Mutational analysis of a minibinder against a Brachybacterium TetR family protein

The site on this target, a Brachybacterium protein containing a TetR family regulator C-terminal domain, posed a problem of mixed chemistry. Its helices exposed alanine, leucine and valine beside serines and charged residues, so a binder had to cover nonpolar surface without leaving polar groups buried and unpaired. Nothing was assayed; all structures and effects on binding were predicted by a model.

Target sequence: MKALAAEADVPPSSMLYTMPSHAVARDRALEAIAPAIHQRISGLPAEPPAEGPERARMLLEALLALGAERRLEASVLQVLSASALTEPGLQPIWREVDGTIRDVCAQALRAQSVRGDLVALDHLHTVMAGLTAQLMNRGEGRSSRWADAVLERELAR

Starting binder, a helical protein of 87 residues: SLKEIREVLEKVQKTVDEGGERIEALGNPRITMLFGYAAFLLFDELKQILQRSEAAGTPEAAKEAAREMKEALERFKRKYEELLKMN

In silico complex, binder last:
Amino acid sequence: MKALAAEADVPPSSMLYTMPSHAVARDRALEAIAPAIHQRISGLPAEPPAEGPERARMLLEALLALGAERRLEASVLQVLSASALTEPGLQPIWREVDGTIRDVCAQALRAQSVRGDLVALDHLHTVMAGLTAQLMNRGEGRSSRWADAVLERELAR
Amino acid sequence: SLKEIREVLEKVQKTVDEGGERIEALGNPRITMLFGYAAFLLFDELKQILQRSEAAGTPEAAKEAAREMKEALERFKRKYEELLKMN
């Protein structure tokens, strides 16, 4: 009785969520998502191609979770999306990530001489969000050629 | 034991805090993101180990939990070393 009562006073599993390291580590990862996307986009070759469908493809492919390393990045995005549903304090981080993705979509449209078309931007942004989610749902080790095919169809429109 | 569990938790906190500072100082957002995700997965695994141990409620379960937690921390340390090499 005394031993059980003493152990029940401060259960170790409850201590995990009060540890500063837990909150700092999660928030550090989530806050790094948008800068990591920006870093990847900024690291793309500026020329060639500077414009056209090939430039648009390069930009959009940089967003997709193709290959093992990028699946890890998509996993962090999935954690953010799920956490933001239950933690309003994470909404600003989610909006920053979502806005970064949308900005890359806008860049891709501009590469195809499409400017000021908010419906086209909403459409592309939605397609890219869906592709990312479906790549996660299909899991590691599955072919991503279906995602390439969807992207090619979007770029041919 | 409970003492061993608390000692591992202290080591986890120290490892994650010091590692996070070192990783962030590298100035590479991708590596920072991956470190934080690895740490998140570590904490999630530790939670699951501890919840199972507490549900069992035996001294044997607590000793096994401490062992499992030490192994999880070692896997995290190997991942941390890999991230440092990616820079």

Each design was made from and compared with the baseline, the best sequence up to that point. Mutations were carried forward only where stated.

Design 1. Q13M replaced a glutamine contacting target Met19 and Ser21, and Y37F a tyrosine against target Ser75 and Val76. The predicted verdict for binding was no change. Binder Met13 kept only target Met19, while the phenylalanine added target Leu72 and Val79, so losses and gains may have balanced.

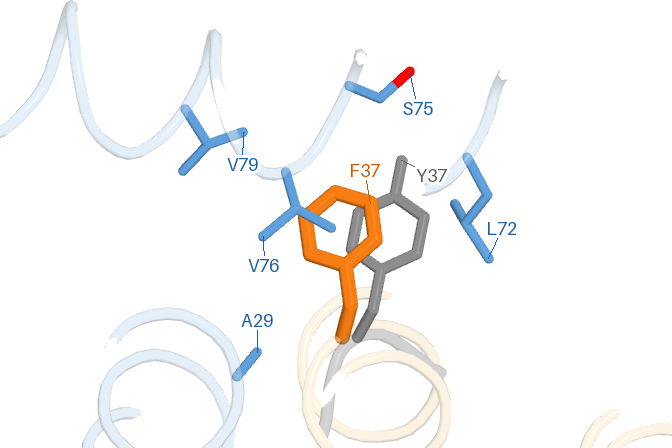
Y37F beside target Leu72, Ser75, Val76 and Val79, with the old side chain gray, the new one orange and target residues blue. Throughout, dashed lines are the polar contacts of just the one model drawn; some don't hold up in repeat predictions, and the text doesn't count them.

Design 2. R6E changed an arginine without steady target contact, and F40Y a phenylalanine resting on target Val79. The sequence was predicted to bind as tightly as the baseline. The glutamate grazed target Lys2 and the tyrosine added target Arg26, apparently to little net effect.

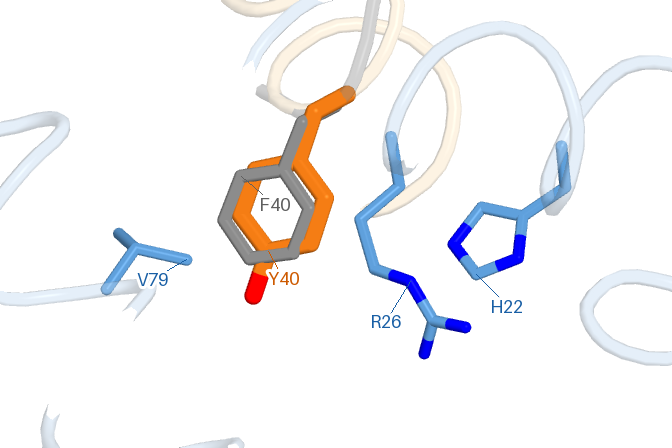
F40Y with target His22, Arg26 and Val79.

Design 3. P29V replaced a proline lying against target Pro35, Ala36 and Gln39, and K79S a lysine outside the interface. Calculations indicated that the pair strongly disfavored complex formation. No reliable binding arrangement emerged. Proline may have shaped the start of binder helix 2, although neither mutation was tested alone.

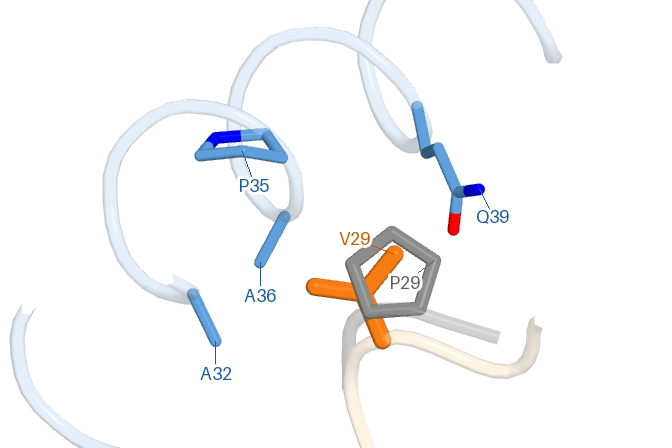
P29V with target Pro35, Ala36 and Gln39.

Design 4. E24D shortened a glutamate paired with target Arg28, and L50I altered a leucine on target Pro12, Ser13 and Leu16. The modelled interface was likely as good as the baseline's. The salt bridge survived and the isoleucine lost only the serine contact, consistent with conservative exchanges.

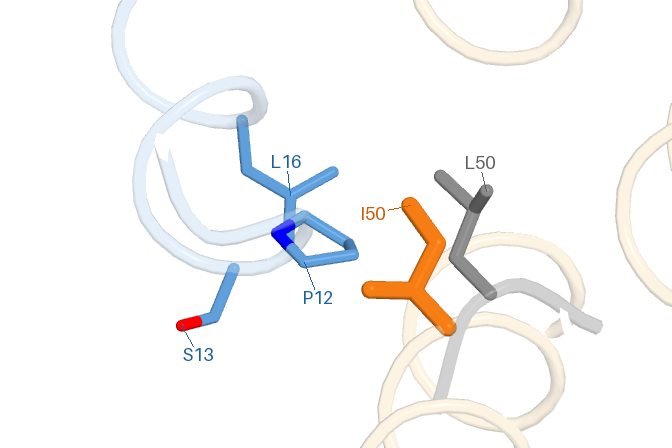
L50I with target Pro12, Ser13 and Leu16.

Design 5. I5V trimmed an isoleucine grazing target Pro12, and L34A a leucine against target Leu72. The prediction was a probable tie. The alanine scarcely reached its neighbor, and binder Arg30 lost its bridge to target Glu73, suggesting that neither contact was essential.

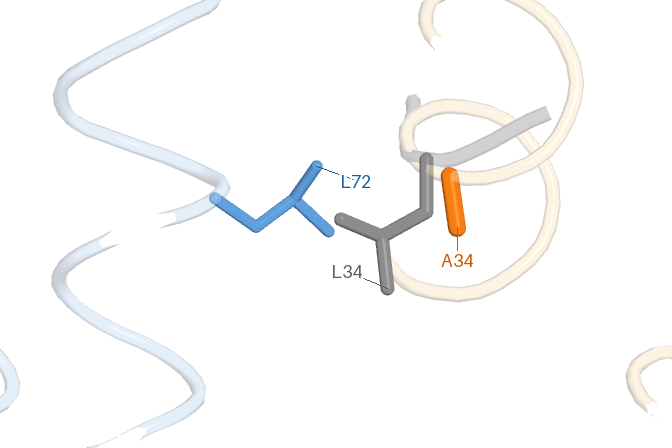
L34A with target Leu72.

Design 6. P29V again replaced the proline on target Pro35, Ala36 and Gln39, now with L46F at a leucine touching target Leu16. Introducing both was predicted to lower binding sharply. The binder could not be placed with confidence. The mutation shared with design 3 cast suspicion on proline loss, without isolating it.

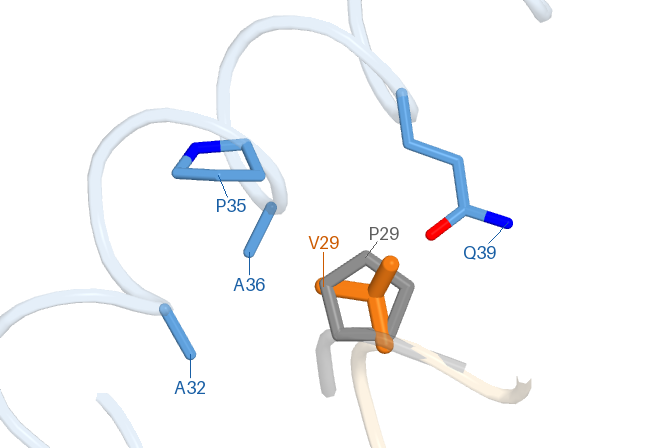
P29V with target Ala32, Pro35, Ala36 and Gln39.

Design 7. L2W enlarged a leucine brushing target Glu7 and Pro12, and R30D replaced an arginine bridging target Glu69 and Glu73. The computed verdict was impaired binding. The tryptophan lay on target Pro12, but the aspartate found no steady partner. Lost charge pairing and repulsion between acids offered a plausible explanation.

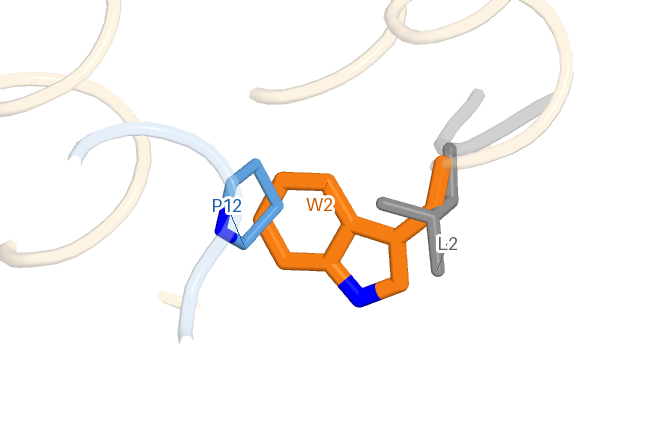
L2W with target Pro12, the old binder superimposed on the new pose.

Design 8. E24Q neutralized the partner of target Arg28, and E54R replaced a glutamate hydrogen-bonded to the side chain and backbone of target Ser13. The sequence was predicted to bind far more loosely. No dependable pose was found. Losing the salt bridge, the hydrogen-bond acceptor or both could have been responsible.

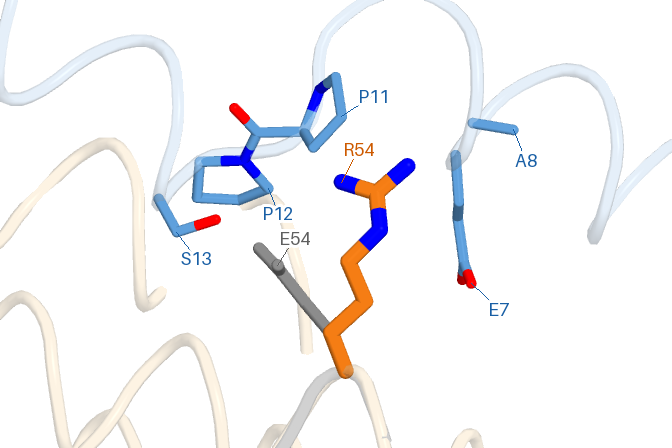
E54R near target Pro11, Pro12 and Ser13, the variant superimposed on the earlier pose.

Design 9. N28K changed a loop asparagine grazing target Gln39, and F43H a phenylalanine against target Leu16, Met19, Ser21 and His22. Calculations indicated a neutral effect on complex formation. The lysine made no lasting contact. The histidine lost target Met19 but hydrogen-bonded to target Ser21, perhaps offsetting bonds that binder Gln13 and Asp17 lost to that serine.

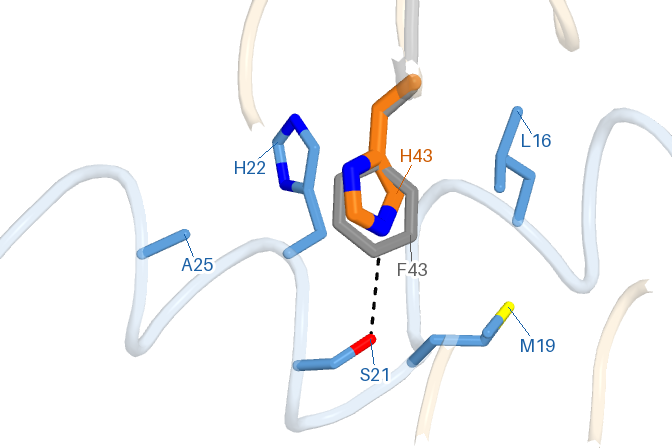
F43H with target Leu16, Met19, Ser21 and His22.

Design 10. G36Y replaced a glycine scarcely reaching target Ala25 and Ala29, and Y37L the tyrosine on target Ser75 and Val76. The modelled interface was likely better than the baseline's. Binder Tyr36 covered target Ala25, Arg28 and Ala29, while the leucine met target Ala29, Glu73 and Val76. The new ring plausibly filled space above the alanines, though its contribution was not isolated. Both mutations were carried forward.

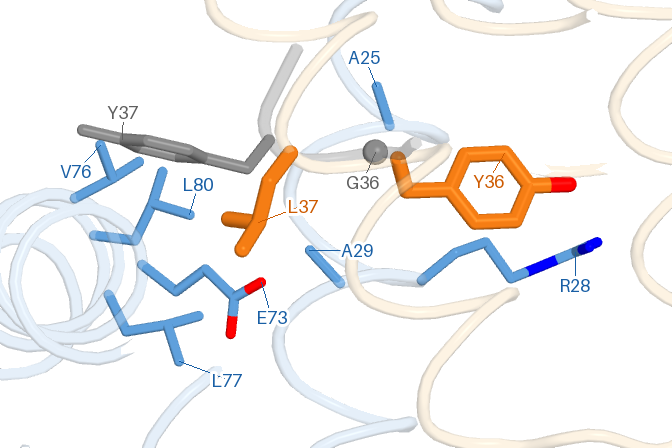
G36Y and Y37L with target Ala25, Arg28, Ala29, Glu73 and Val76.

Design 11. L41V shortened a leucine then lacking steady contact, and F43M replaced the ring on target Leu16, Met19, Ser21, His22 and Ala25. The predicted effect was probably negligible. The methionine retained only target Ser21 and His22, but binder Gln13 and Val16 made new contacts with that serine, possibly compensating.

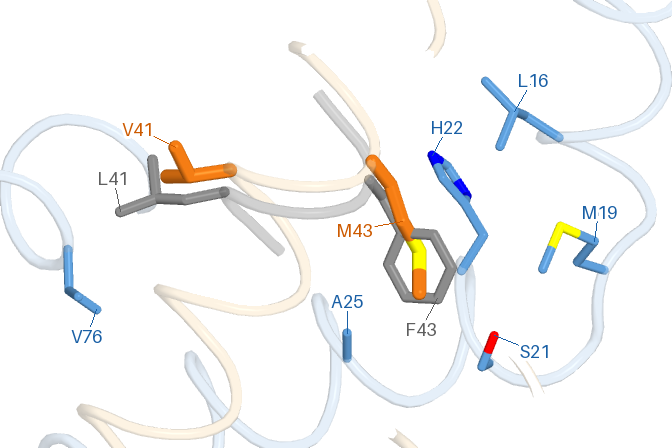
F43M and L41V with target Leu16, Ser21, His22 and Val76.

Design 12. R6E replaced an arginine now brushing target Met15, and M33R a methionine on target Ala32 and Ala36. Introducing both was predicted to raise binding greatly. Binder Arg33 kept both alanine contacts and the glutamate grazed target Met1 and Ala5, while binder Tyr36 gained target Val24 and binder Phe40 gained target Ala29. These modest shifts did not explain so large a gain, although attraction between the new arginine and nearby target glutamates was conceivable. Both mutations entered the baseline.

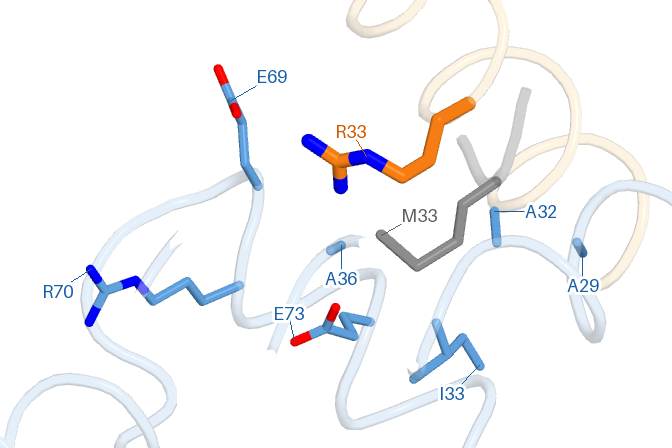
M33R with target Ala32, Ala36, Glu69 and Glu73.

Design 13. L37Y restored tyrosine where leucine touched target Ala29, Leu72, Glu73 and Val76. K47M replaced a lysine lying on target Leu16 and hydrogen-bonded to target Tyr17. The predicted verdict was improved binding. The tyrosine added target Ile33 and a hydrogen bond to target Glu73, and the methionine covered target Ser13, Leu16 and Tyr17. Either the paired hydroxyl or an uncharged chain on a largely nonpolar patch could have helped. Both were retained.

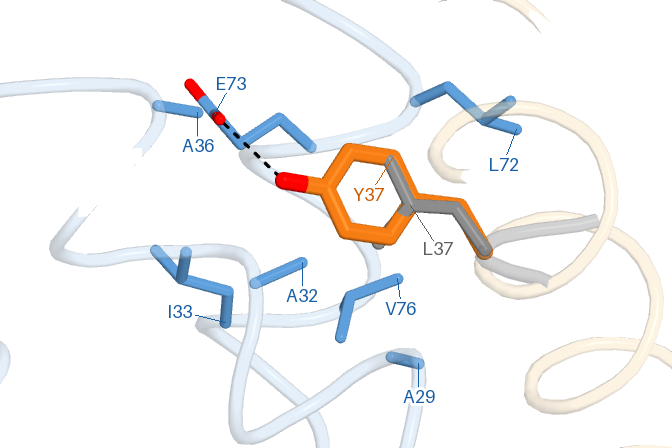
L37Y with target Ala29, Ile33, Leu72, Glu73 and Val76.

Design 14. L2M changed a leucine on target Pro12, and F40W a phenylalanine among target Arg26, Ala29, Leu30, Val76 and Val79. The sequence was expected to bind with unchanged tightness. The methionine kept the proline contact, and the tryptophan traded target Ala29 for Ala25 and Leu80, suggesting room for a larger ring without evident benefit.

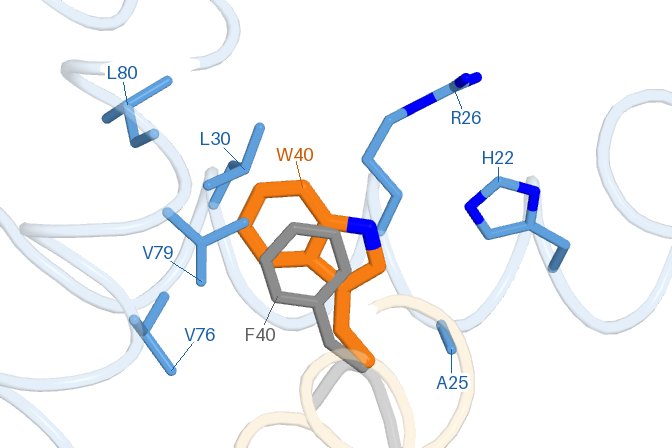
F40W with target Ala25, Arg26, Leu30, Val76, Val79 and Leu80.

Design 15. E6M replaced a glutamate against target Ala3, and D17L an aspartate skimming target Ser21. Calculations indicated that the pair neither favored nor disfavored the complex. The methionine met target Met15 and the leucine settled on the serine, implying that neither acid was indispensable.

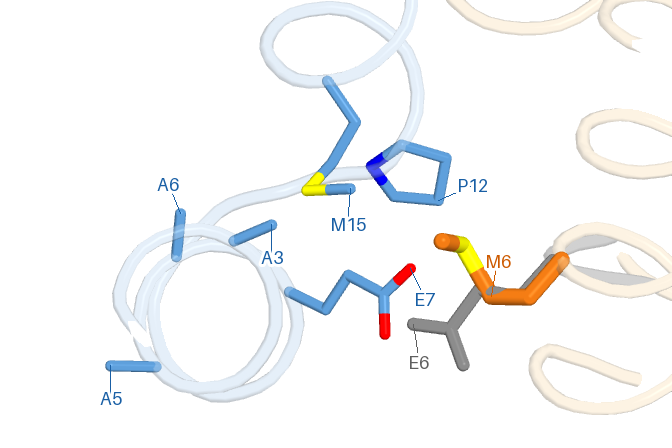
E6M with target Ala3 and Met15.

Design 16. R30S removed the arginine paired with target Glu69, and L41A truncated a leucine now against target Leu72, Ser75 and Val76. The modelled interface was likely worse than the baseline's. The serine only brushed target Gln39, and the alanine target Leu72. Lost charge pairing, lost nonpolar burial or both probably accounted for the decline.

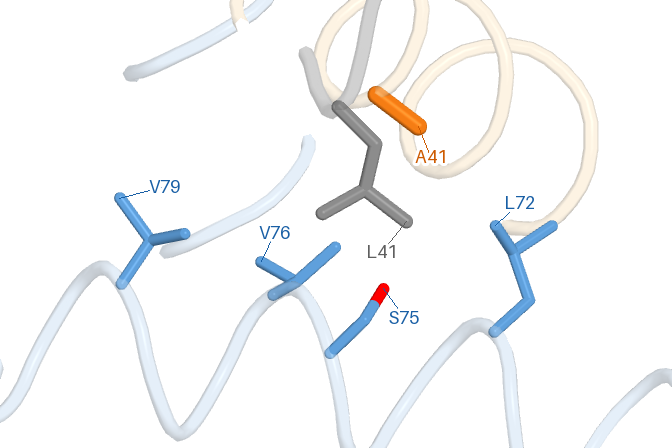
L41A with target Leu72, Ser75 and Val76.

Design 17. E10K changed a glutamate grazing target Met1, and E54D shortened the acid bonded to target Ser13. The prediction was probably no difference. The lysine had no steady partner, while the aspartate preserved the hydrogen bonding, suggesting that either acid could reach the serine.

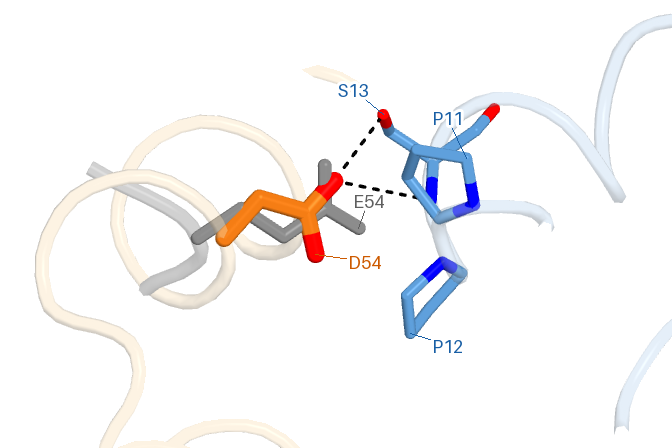
E54D with target Pro11, Pro12 and Ser13.

Design 18. Q13S shortened the glutamine on target Met19 and Ser21, and R33F replaced the arginine on target Ala32 and Ala36. Introducing both was predicted to lower binding greatly. The new serine hydrogen-bonded to target Ser21, and the phenylalanine lay against target Ala29, Ile33, Leu72, Glu73 and Val76. Binder Tyr37 used that same patch and lost target Ala29, so the rings may have competed, although lost charge or reduced packing at binder position 13 could also have mattered.

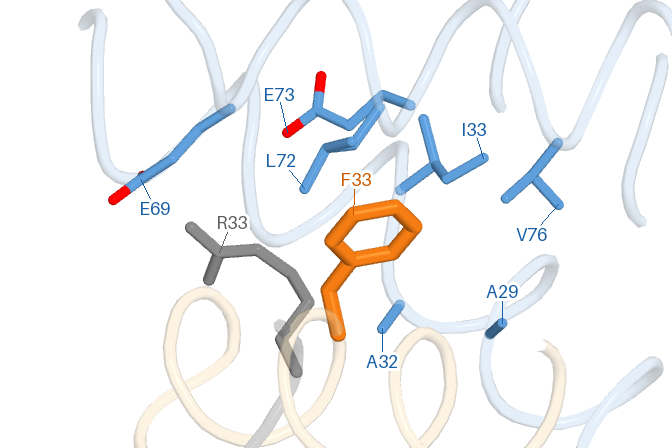
R33F with target Ala29, Ile33, Leu72, Glu73 and Val76.

The best sequence overall was design 13, which was predicted to bind far better than the start, through a confidently modelled interface. It carried R6E, M33R, G36Y and K47M, position 37 having returned to tyrosine.

Final sequence: SLKEIEEVLEKVQKTVDEGGERIEALGNPRITRLFYYAAFLLFDELMQILQRSEAAGTPEAAKEAAREMKEALERFKRKYEELLKMN

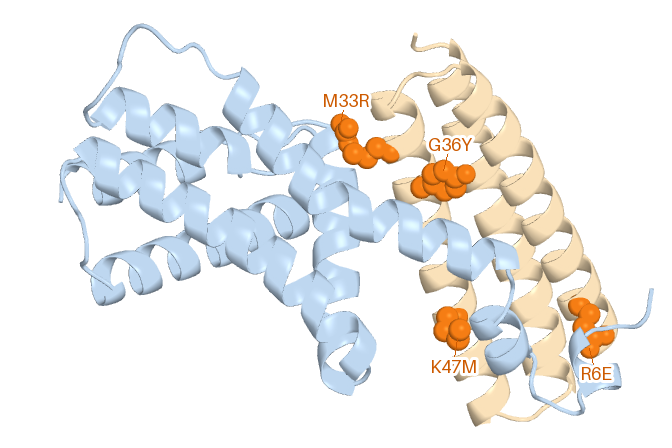
The final complex, with the target pale blue, the binder pale orange and side chains differing from the start as orange spheres.

Overall, the predictions favored an interface carried by binder helix 2, with an aromatic and aliphatic center. Binder Tyr36 covered target Ala25 and Ala29, binder Tyr37 combined packing with a hydrogen bond to target Glu73, and binder Phe40 and Leu41 met the surface around target Val76. Binder Phe43, Met47 and Leu50 gathered around target Leu16. Binder position 40 accepted other aromatic rings, and position 43 histidine or methionine, while several helix 1 positions tolerated varied chemistry.

Around this center, the favored binder had arginine at 30 facing target Glu69, arginine at 33, and acids of either length at 24 and 54 for target Arg28 and Ser13. The predictions argued against replacing binder Pro29 or Arg30, removing both of those acids, truncating binder Leu41 to alanine, or combining phenylalanine at 33 with serine at 13. Because mutations came in pairs, each preference for a single position remained an inference.